Q: The target is blue-light-activated histidine kinase 1 from Pseudomonadota, possibly just one domain of it: MVTSLTDDQLRSLLETEEQDMSVVFSDPNVPDNPMIFVSDEFERQTGYTSAEAVGRNCRFLQGPETNPFAIEAIRQGLKAQTRFTIDVLNYRKDGMPFMNRLRIRPIIDGDGRLIFFAGAQNPV

The starting binder is a nanobody: DVQLQASGGGSVQAGGSLRLSCVASQNLFDFNAVGWYRQVPGSQRERVALIIGELILYAGSVEGRFTISRDNAKNSIYLQMNNLKPEDSAVYYCRAAGGGDYWGQGTQVTVSS

Here is the predicted structure of the unmutated complex.
């Protein structure tokens, strides 16, 4: 069975504080947890378009100086399916590094099933 | 290396239909995301329809008019485009993404009023 969604339907999953932020949604039920949605602010902050990002895991934003302990902490937080915040070094498309304060939350349906993760990004 | 070959573009009058096809050189089941994007000169590529697992994403402007499908046995993805409008005119690219990110060469769709 296949579900179809539009961007407006995905935007309805944003929390109030996320409406003007860099936000991605990813689908953990697909191998490698690819992004399925990125906000307009994501494009502005990272320099990557939605076309370049959707369908890929967000690790492509990482680079040579990204702390492997931060990468592992993200992995463990996703596995735990909890709200968490972690600072992770990311790189813009032009190669400029920025410290990303990443806030991740699970999106759960009414039956308790994990459907997406939302990741809100705030350069610090 | 993955090669994607798109076909099925052409010229039609508004209200018409076209069916785009894209054949991959390796098993499409190996990709997390397969689908179609389009681009007009001077603009960024925009998502038209994308299959990610059991989820399909459509652009709002094509929902109800376009239908994406895949045939794993033929290693192909398709875009059925009905009730075409002049604003649908663009180069259409197929894409496969997962461990890598691969694009076809594009096929031109021109819709005249």
């Amino acid at each position: 069975m296949v579900t179809s969604l539009t961007d407006d339907q995905l935007r309805s999953l944003l929390e109030t504080e996320e409406q003007d932020m860099s936000v991605v949604f990813s689908d953990p039920n697909v191998p490698d947890n690819p992004m399925i949605f990125v906000s307009d602010e994501f494009e502005r902050q990272t320099g990557y378009t939605s076309a370049e990002a959707v369908g890929r895991n967000c690790r492509f934003l990482q680079g040579p100086e990204t702390n492997p302990f931060a990468i592992e902490a993200i992995r463990q937080g996703l596995k735990a399916q909890t709200r968490f915040t972690i600072d992770v070094l990311n790189y813009r498309k032009d190669g400029m590094p920025f410290m990303n304060r990443l806030r991740i939350r699970p999106i759960i349906d009414g039956d308790g099933r994990l459907i997406f993760f939302a990741g809100a990004q705030n350069p610090v | 290396d993955v090669q994607l070959q798109a076909s099925g573009g052409g010229s039609v009058q508004a209200g018409g239909s076209l069916r785009l096809s894209c054949v991959a050189s390796q098993n499409l089941f190996d990709f997390n995301a397969v689908g179609w994007y389009r681009q007009v000169p001077g603009s960024q590529r925009e998502r038209v329809a994308l299959i990610i697992g059991e989820l399909i994403l459509y652009a709002g402007s094509v929902e109800g008019r376009f239908t994406i499908s895949r045939d794993n046995a033929k290693n192909s993805i398709y875009l059925q485009m009905n009730n075409l409008k002049p604003e649908d005119s663009a180069v259409y690219y197929c894409r496969a993404a997962g461990g890598g990110d691969y694009w076809g060469q594009g096929t031109q769709v021109t819709v005249s009023s």

How does it sit on the target?

A: All structures and binding effects here are computed estimates, with no experimental test behind them. Numbering is sequential along each chain and follows no antibody scheme.

The binder's CDR2 runs alongside the target's N-terminal strand, with E54, I56 and Y58 making backbone hydrogen bonds to target T3 and L5. Binder I52, L55 and L57 cover a hydrophobic patch around target I36. In the framework, R47 forms a salt bridge with target D7, while Y37 and W103 rest against target A51. R95 in CDR3 hydrogen-bonds to the backbone of target A51 and V54. This design is the first template, the running best on which each round builds.

Q: What does G98R in CDR3 do?

A: It is predicted to be harmless, with no gain, so the template stays. Glycine only grazes target G55, and arginine does no more despite its length and charge.

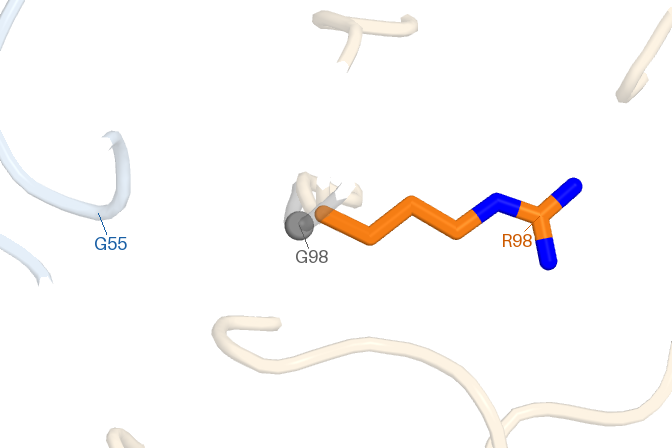
G98R near target G55, with the old side chain gray, the new one orange and target residues blue. Here and below, any dashes link polar atoms that lie close in one sampled model; the text goes by what most predictions agree on, which may be fewer bonds.

Q: What about I52L/R95Y?

A: The modelled interaction gets far weaker. In the template, I52 lies against target V30 and I36, and R95 bonds to the target backbone. Leucine branches differently, and tyrosine lacks arginine's cluster of hydrogen-bond donors. Either could matter, but the variant cannot be placed reliably.

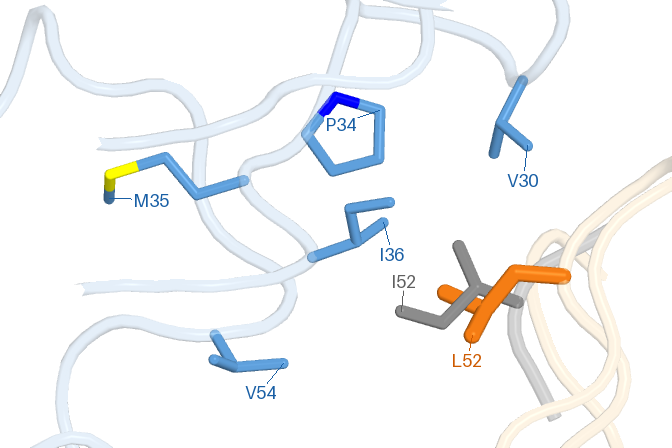
I52L among target V30, P34, I36 and V54.

Q: How does I56T/A97H fare?

A: It underperforms badly in silico, and its pose is uncertain. Threonine offers less hydrophobic surface where I56 meets target V2 and S4, while histidine adds bulk where A97 skims target G55. Their effects cannot be separated.

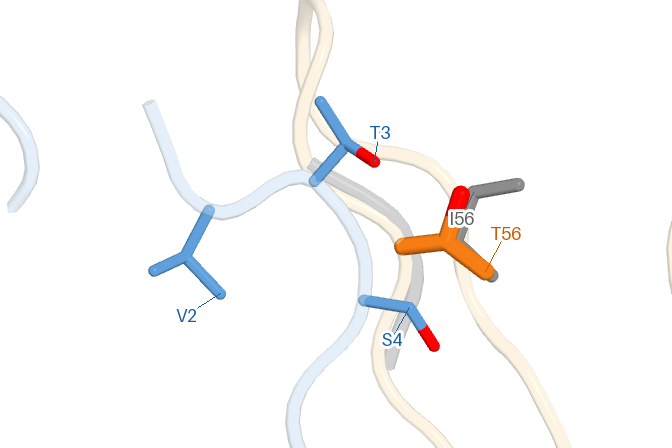
I56T beside target V2, T3 and S4.

Q: And E54D/L57F/Y58H, all in CDR2?

A: Together they are predicted to weaken binding greatly. E54 and Y58 pair with the target strand, and L57 contacts target I36. Backbone bonds can survive substitution, so altered side-chain fit may be the trouble, though no dependable pose shows it.

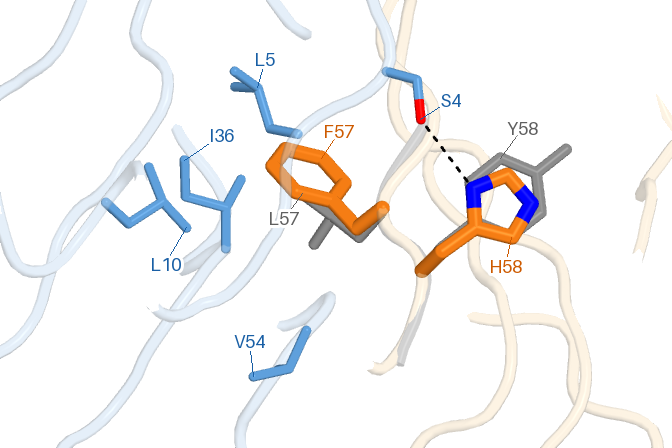
Y58H and L57F with target S4, L5, L10, I36 and V54.

Q: What comes of I52F/E54D/L55F?

A: This set is expected to hurt. Binder I52 and L55 both lean on target I36, and two rigid rings may crowd that shared patch. The shorter acid at 54 could also contribute, and the new contacts are unresolved.

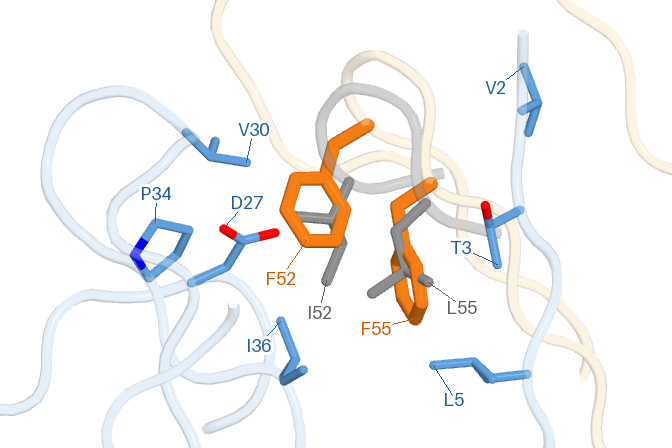
L55F and I52F overlaid on the template's pose, near target T3, L5, V30 and I36.

Q: What happens with G53S/L57E/R95Y?

A: It is predicted to be very harmful and yields no clear pose. Serine restricts a flexible position near target V30, glutamate brings charge to a hydrophobic contact with target I36, and the arginine that bonds to the target backbone is gone. Any of these might be responsible.

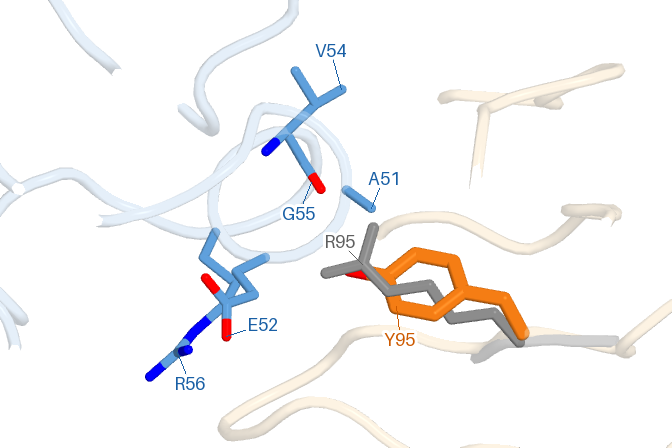
R95Y overlaid on the template's pose, near target A51, E52 and V54.

Q: And G53D/R95Y?

A: The modelled interaction again becomes much weaker, with no settled placement. Aspartate may sit poorly where glycine brushes target V30, or losing the R95 bonds may be costly. R95Y has had a companion each time, so its own effect is unknown.

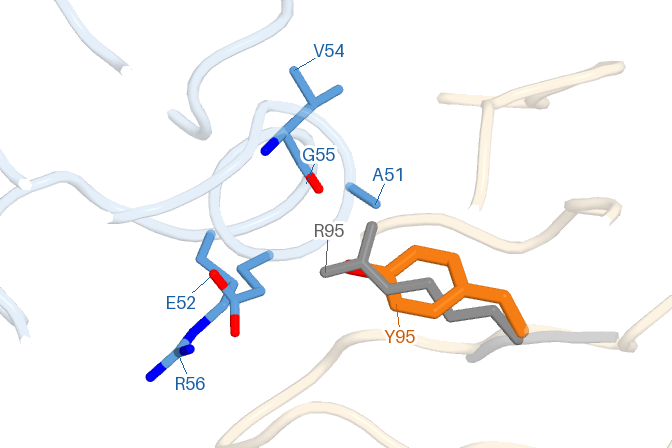
R95Y laid onto the template's pose, alongside target A51, V54, G55 and R56.

Q: How about D30N/E54G/G99F?

A: Predicted binding is about the same, and nothing carries forward. Binder position 30 still has no lasting contact, G54 keeps the backbone bond to target T3, and F99 gains only a glancing touch on target D32. That bond evidently does not need glutamate's side chain.

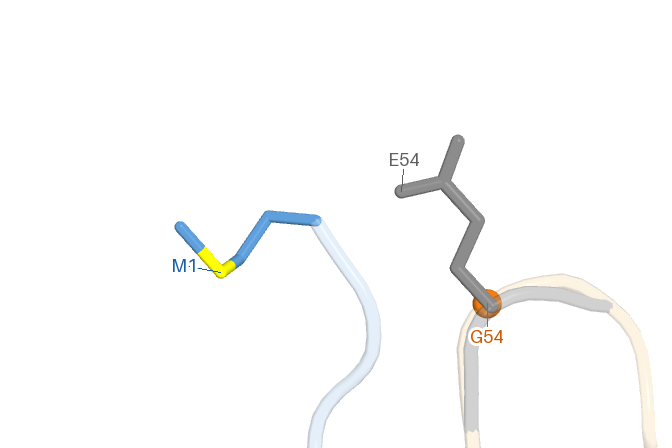
E54G near target M1.

Q: What does G53D/L55F/Y58G do?

A: It is expected to hurt severely. The template's L55 nestles among target T3, L5, I36 and F116, and Y58 covers target S4. A ring at 55 could disturb that fit, glycine at 58 could loosen the paired strand, and aspartate adds charge near target V30. Without a trustworthy pose, these remain guesses.

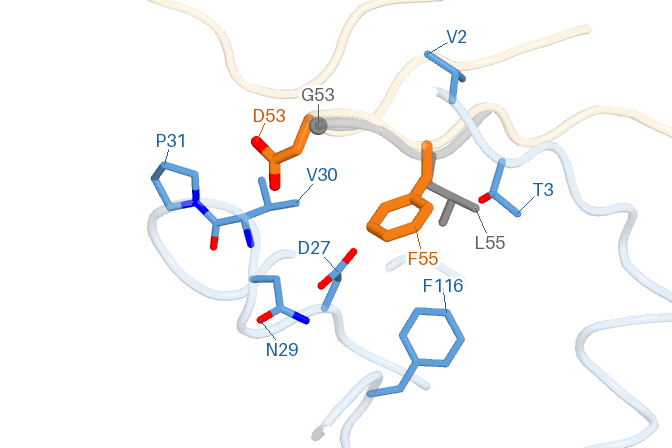
L55F and G53D overlaid on the template's pose, near target T3, D27, V30 and F116.

Q: And L57I/R95I?

A: This pair underperforms by a wide margin in silico and has no convincing pose. Isoleucine reshapes the side chain facing target I36, and at 95 it cannot reproduce arginine's hydrogen bonds. Neither change is isolated.

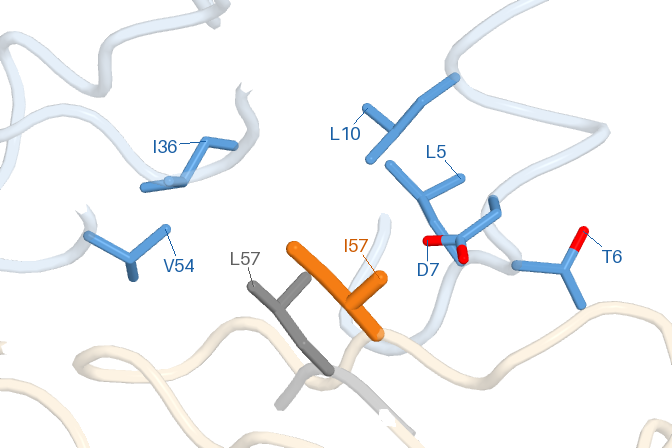
L57I among target L5, L10, I36 and V54.

Q: What about E54K alone?

A: It is predicted to weaken binding sharply. E54 bonds to target T3 through its backbone, as lysine could too, and the variant's placement is unclear, so the contacts do not explain this. Since glycine is tolerated in combination, gaining a long positive side chain may matter more than losing the acid.

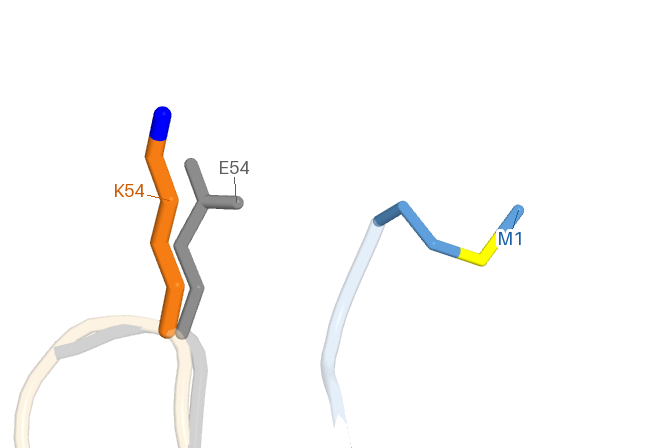
E54K near target M1.

Q: How does L55T/I56R do?

A: The modelled interaction gets far weaker, leaving no reliable pose. Binder L55 fills the hydrophobic patch and I56 lies along target V2 and S4. A small polar residue and a charged one plausibly give up much of that packing.

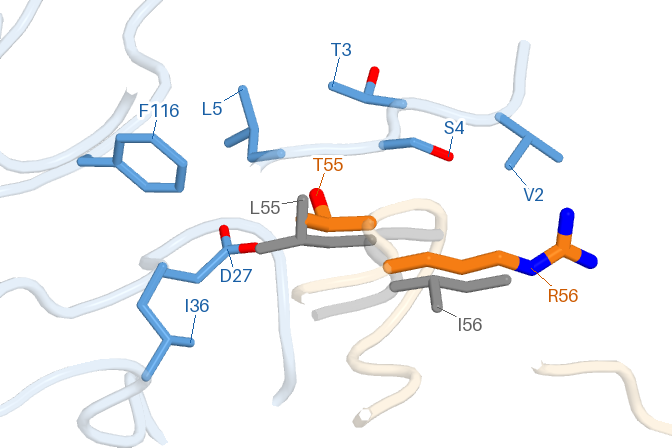
L55T and I56R with target V2, S4, L5, I36 and F116.

Q: And G99F by itself?

A: It underperforms in silico. Neither residue holds a steady contact with the target, so the interface offers no explanation. D30N or E54G may offset this cost in the earlier combination.

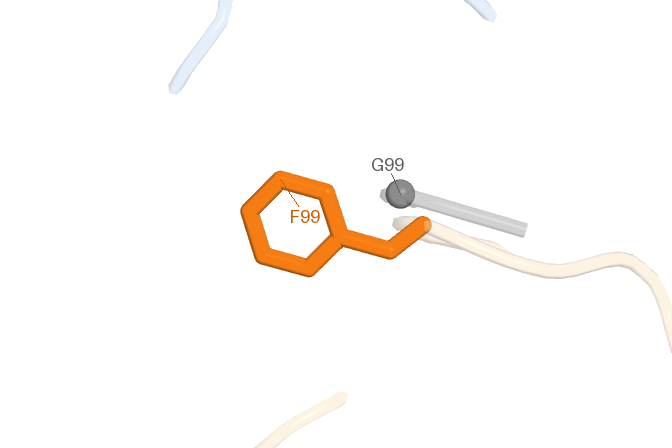
G99F, with no target residue close enough to draw.

Q: What comes of E54H/L57V?

A: The pair is predicted to strengthen binding and becomes the template. H54 keeps the backbone bond to target T3, while V57 contacts target L10 in place of I36. Binder R47 gains a hydrogen bond to the backbone of target I36, and Y58 adds a backbone bond to target D7, though I56 and Y58 both lose their packing against target S4. Longer strand pairing may account for the gain, but the credit belongs to the pair.

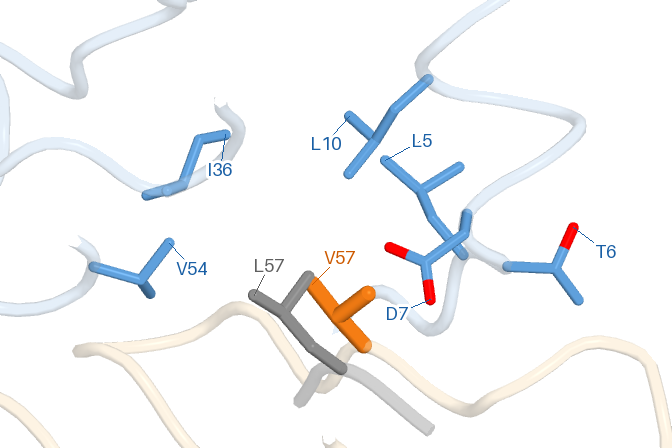
L57V among target L5, D7, L10 and I36.

Q: On that template, what does N32Q/G98E do?

A: It leaves the modelled interaction essentially unchanged and is not kept. In CDR1, Q32 retains the bond to the backbone of target P31 but lies against P34 instead of V30. E98 loses the faint touch on target G55. Binder H54 picks up target N29 as I52 lets go of target V30, perhaps an even trade.

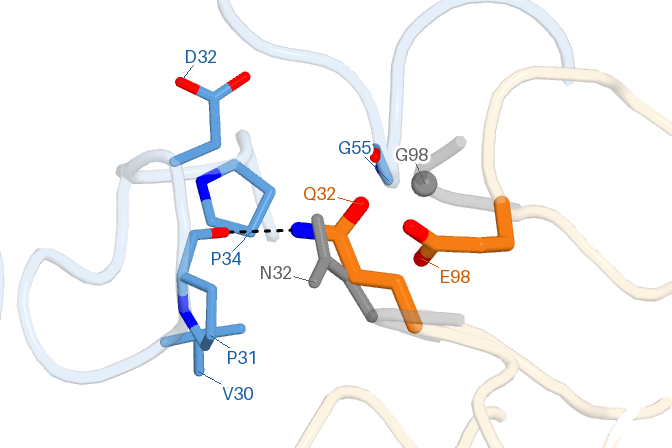
N32Q and G98E with target V30, P31, P34 and G55.

Q: What about N32Q/L50S/G98E?

A: It outperforms the template in silico, and all three changes carry forward. Q32 keeps asparagine's contacts with target V30 and P31, while S50 and E98 have no steady partners. Binder I52 exchanges target V30 for P34 and V54, I56 regains target S4, and Q44 leaves target T49.

Only L50S distinguishes this from the previous round, so it makes the difference in this setting. Leucine merely skirts target V54, and the smaller serine may give I52 room to settle there.

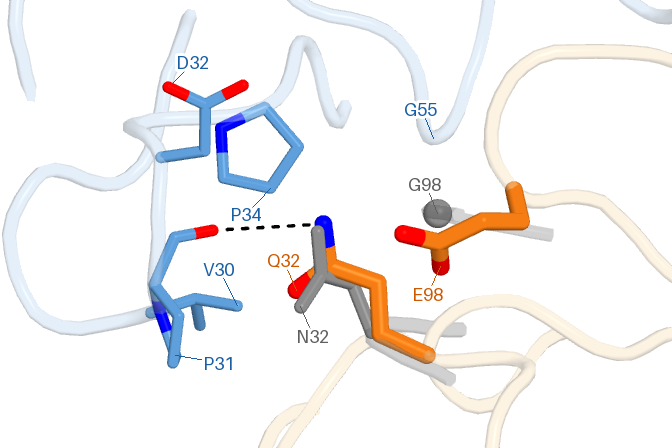
N32Q and G98E near target V30, P31, D32 and G55.

Q: And R95F?

A: It is predicted to be helpful and joins the template. Arginine's bonds to target A51 and V54 disappear, and phenylalanine only brushes A51. However, binder Y37 gains hydrogen bonds to target S50 and the backbone of A51. Farther off, H54 meets target M1 and loses its bond to T3, while I56 loses packing against target V2 and S4.

The benefit seems indirect, perhaps from letting Y37 engage the target helix. The tyrosine and isoleucine variants involve other changes and an earlier template, so they never establish that arginine is essential.

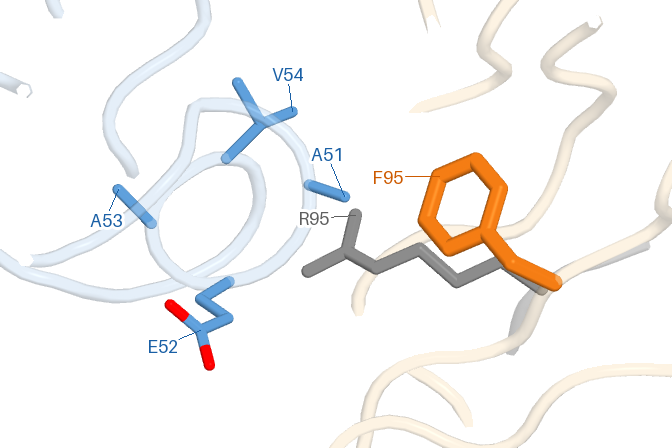
R95F beside target A51, E52, A53 and V54.

Q: Which design comes out best overall?

A: The one carrying N32Q/L50S/E54H/L57V/R95F/G98E, which far outperforms the start in silico and has a confidently predicted interface: DVQLQASGGGSVQAGGSLRLSCVASQNLFDFQAVGWYRQVPGSQRERVASIIGHLIVYAGSVEGRFTISRDNAKNSIYLQMNNLKPEDSAVYYCFAAEGGDYWGQGTQVTVSS

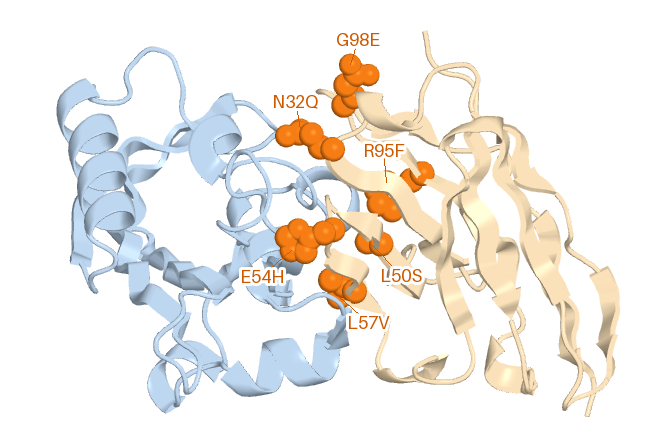
The final complex, with the target pale blue, the binder pale orange and side chains that differ from the start as orange spheres.

Q: What does this target want from a binder?

A: The predictions favor a CDR2 that pairs with the target's N-terminal strand, with the backbones of I56 and Y58 bonding along target T3, L5 and D7. Beside it, they favor aliphatic side chains: I52 against target P34, I36 and V54, and L55 against target V2, T3, L5 and I36. Histidine at binder 54 together with valine at 57 is expected to help, as is a small serine at 50 alongside Q32 and E98.

The framework matters too. Positive R47 pairs with target D7, aromatic Y37 and W103 cover target A51, and Y37 adds hydrogen bonds once phenylalanine occupies 95. In the final model, binder Q32 bonds to the backbone of target G55, and D101 to that of target E52 despite their like charges.

The predictions argue against lysine at binder 54 and a lone phenylalanine at 99. They also disfavor combinations that put rings, polar groups or charges in place of CDR2's aliphatic side chains, or that replace G53 or Y58, although those rounds cannot pin the loss on any single change.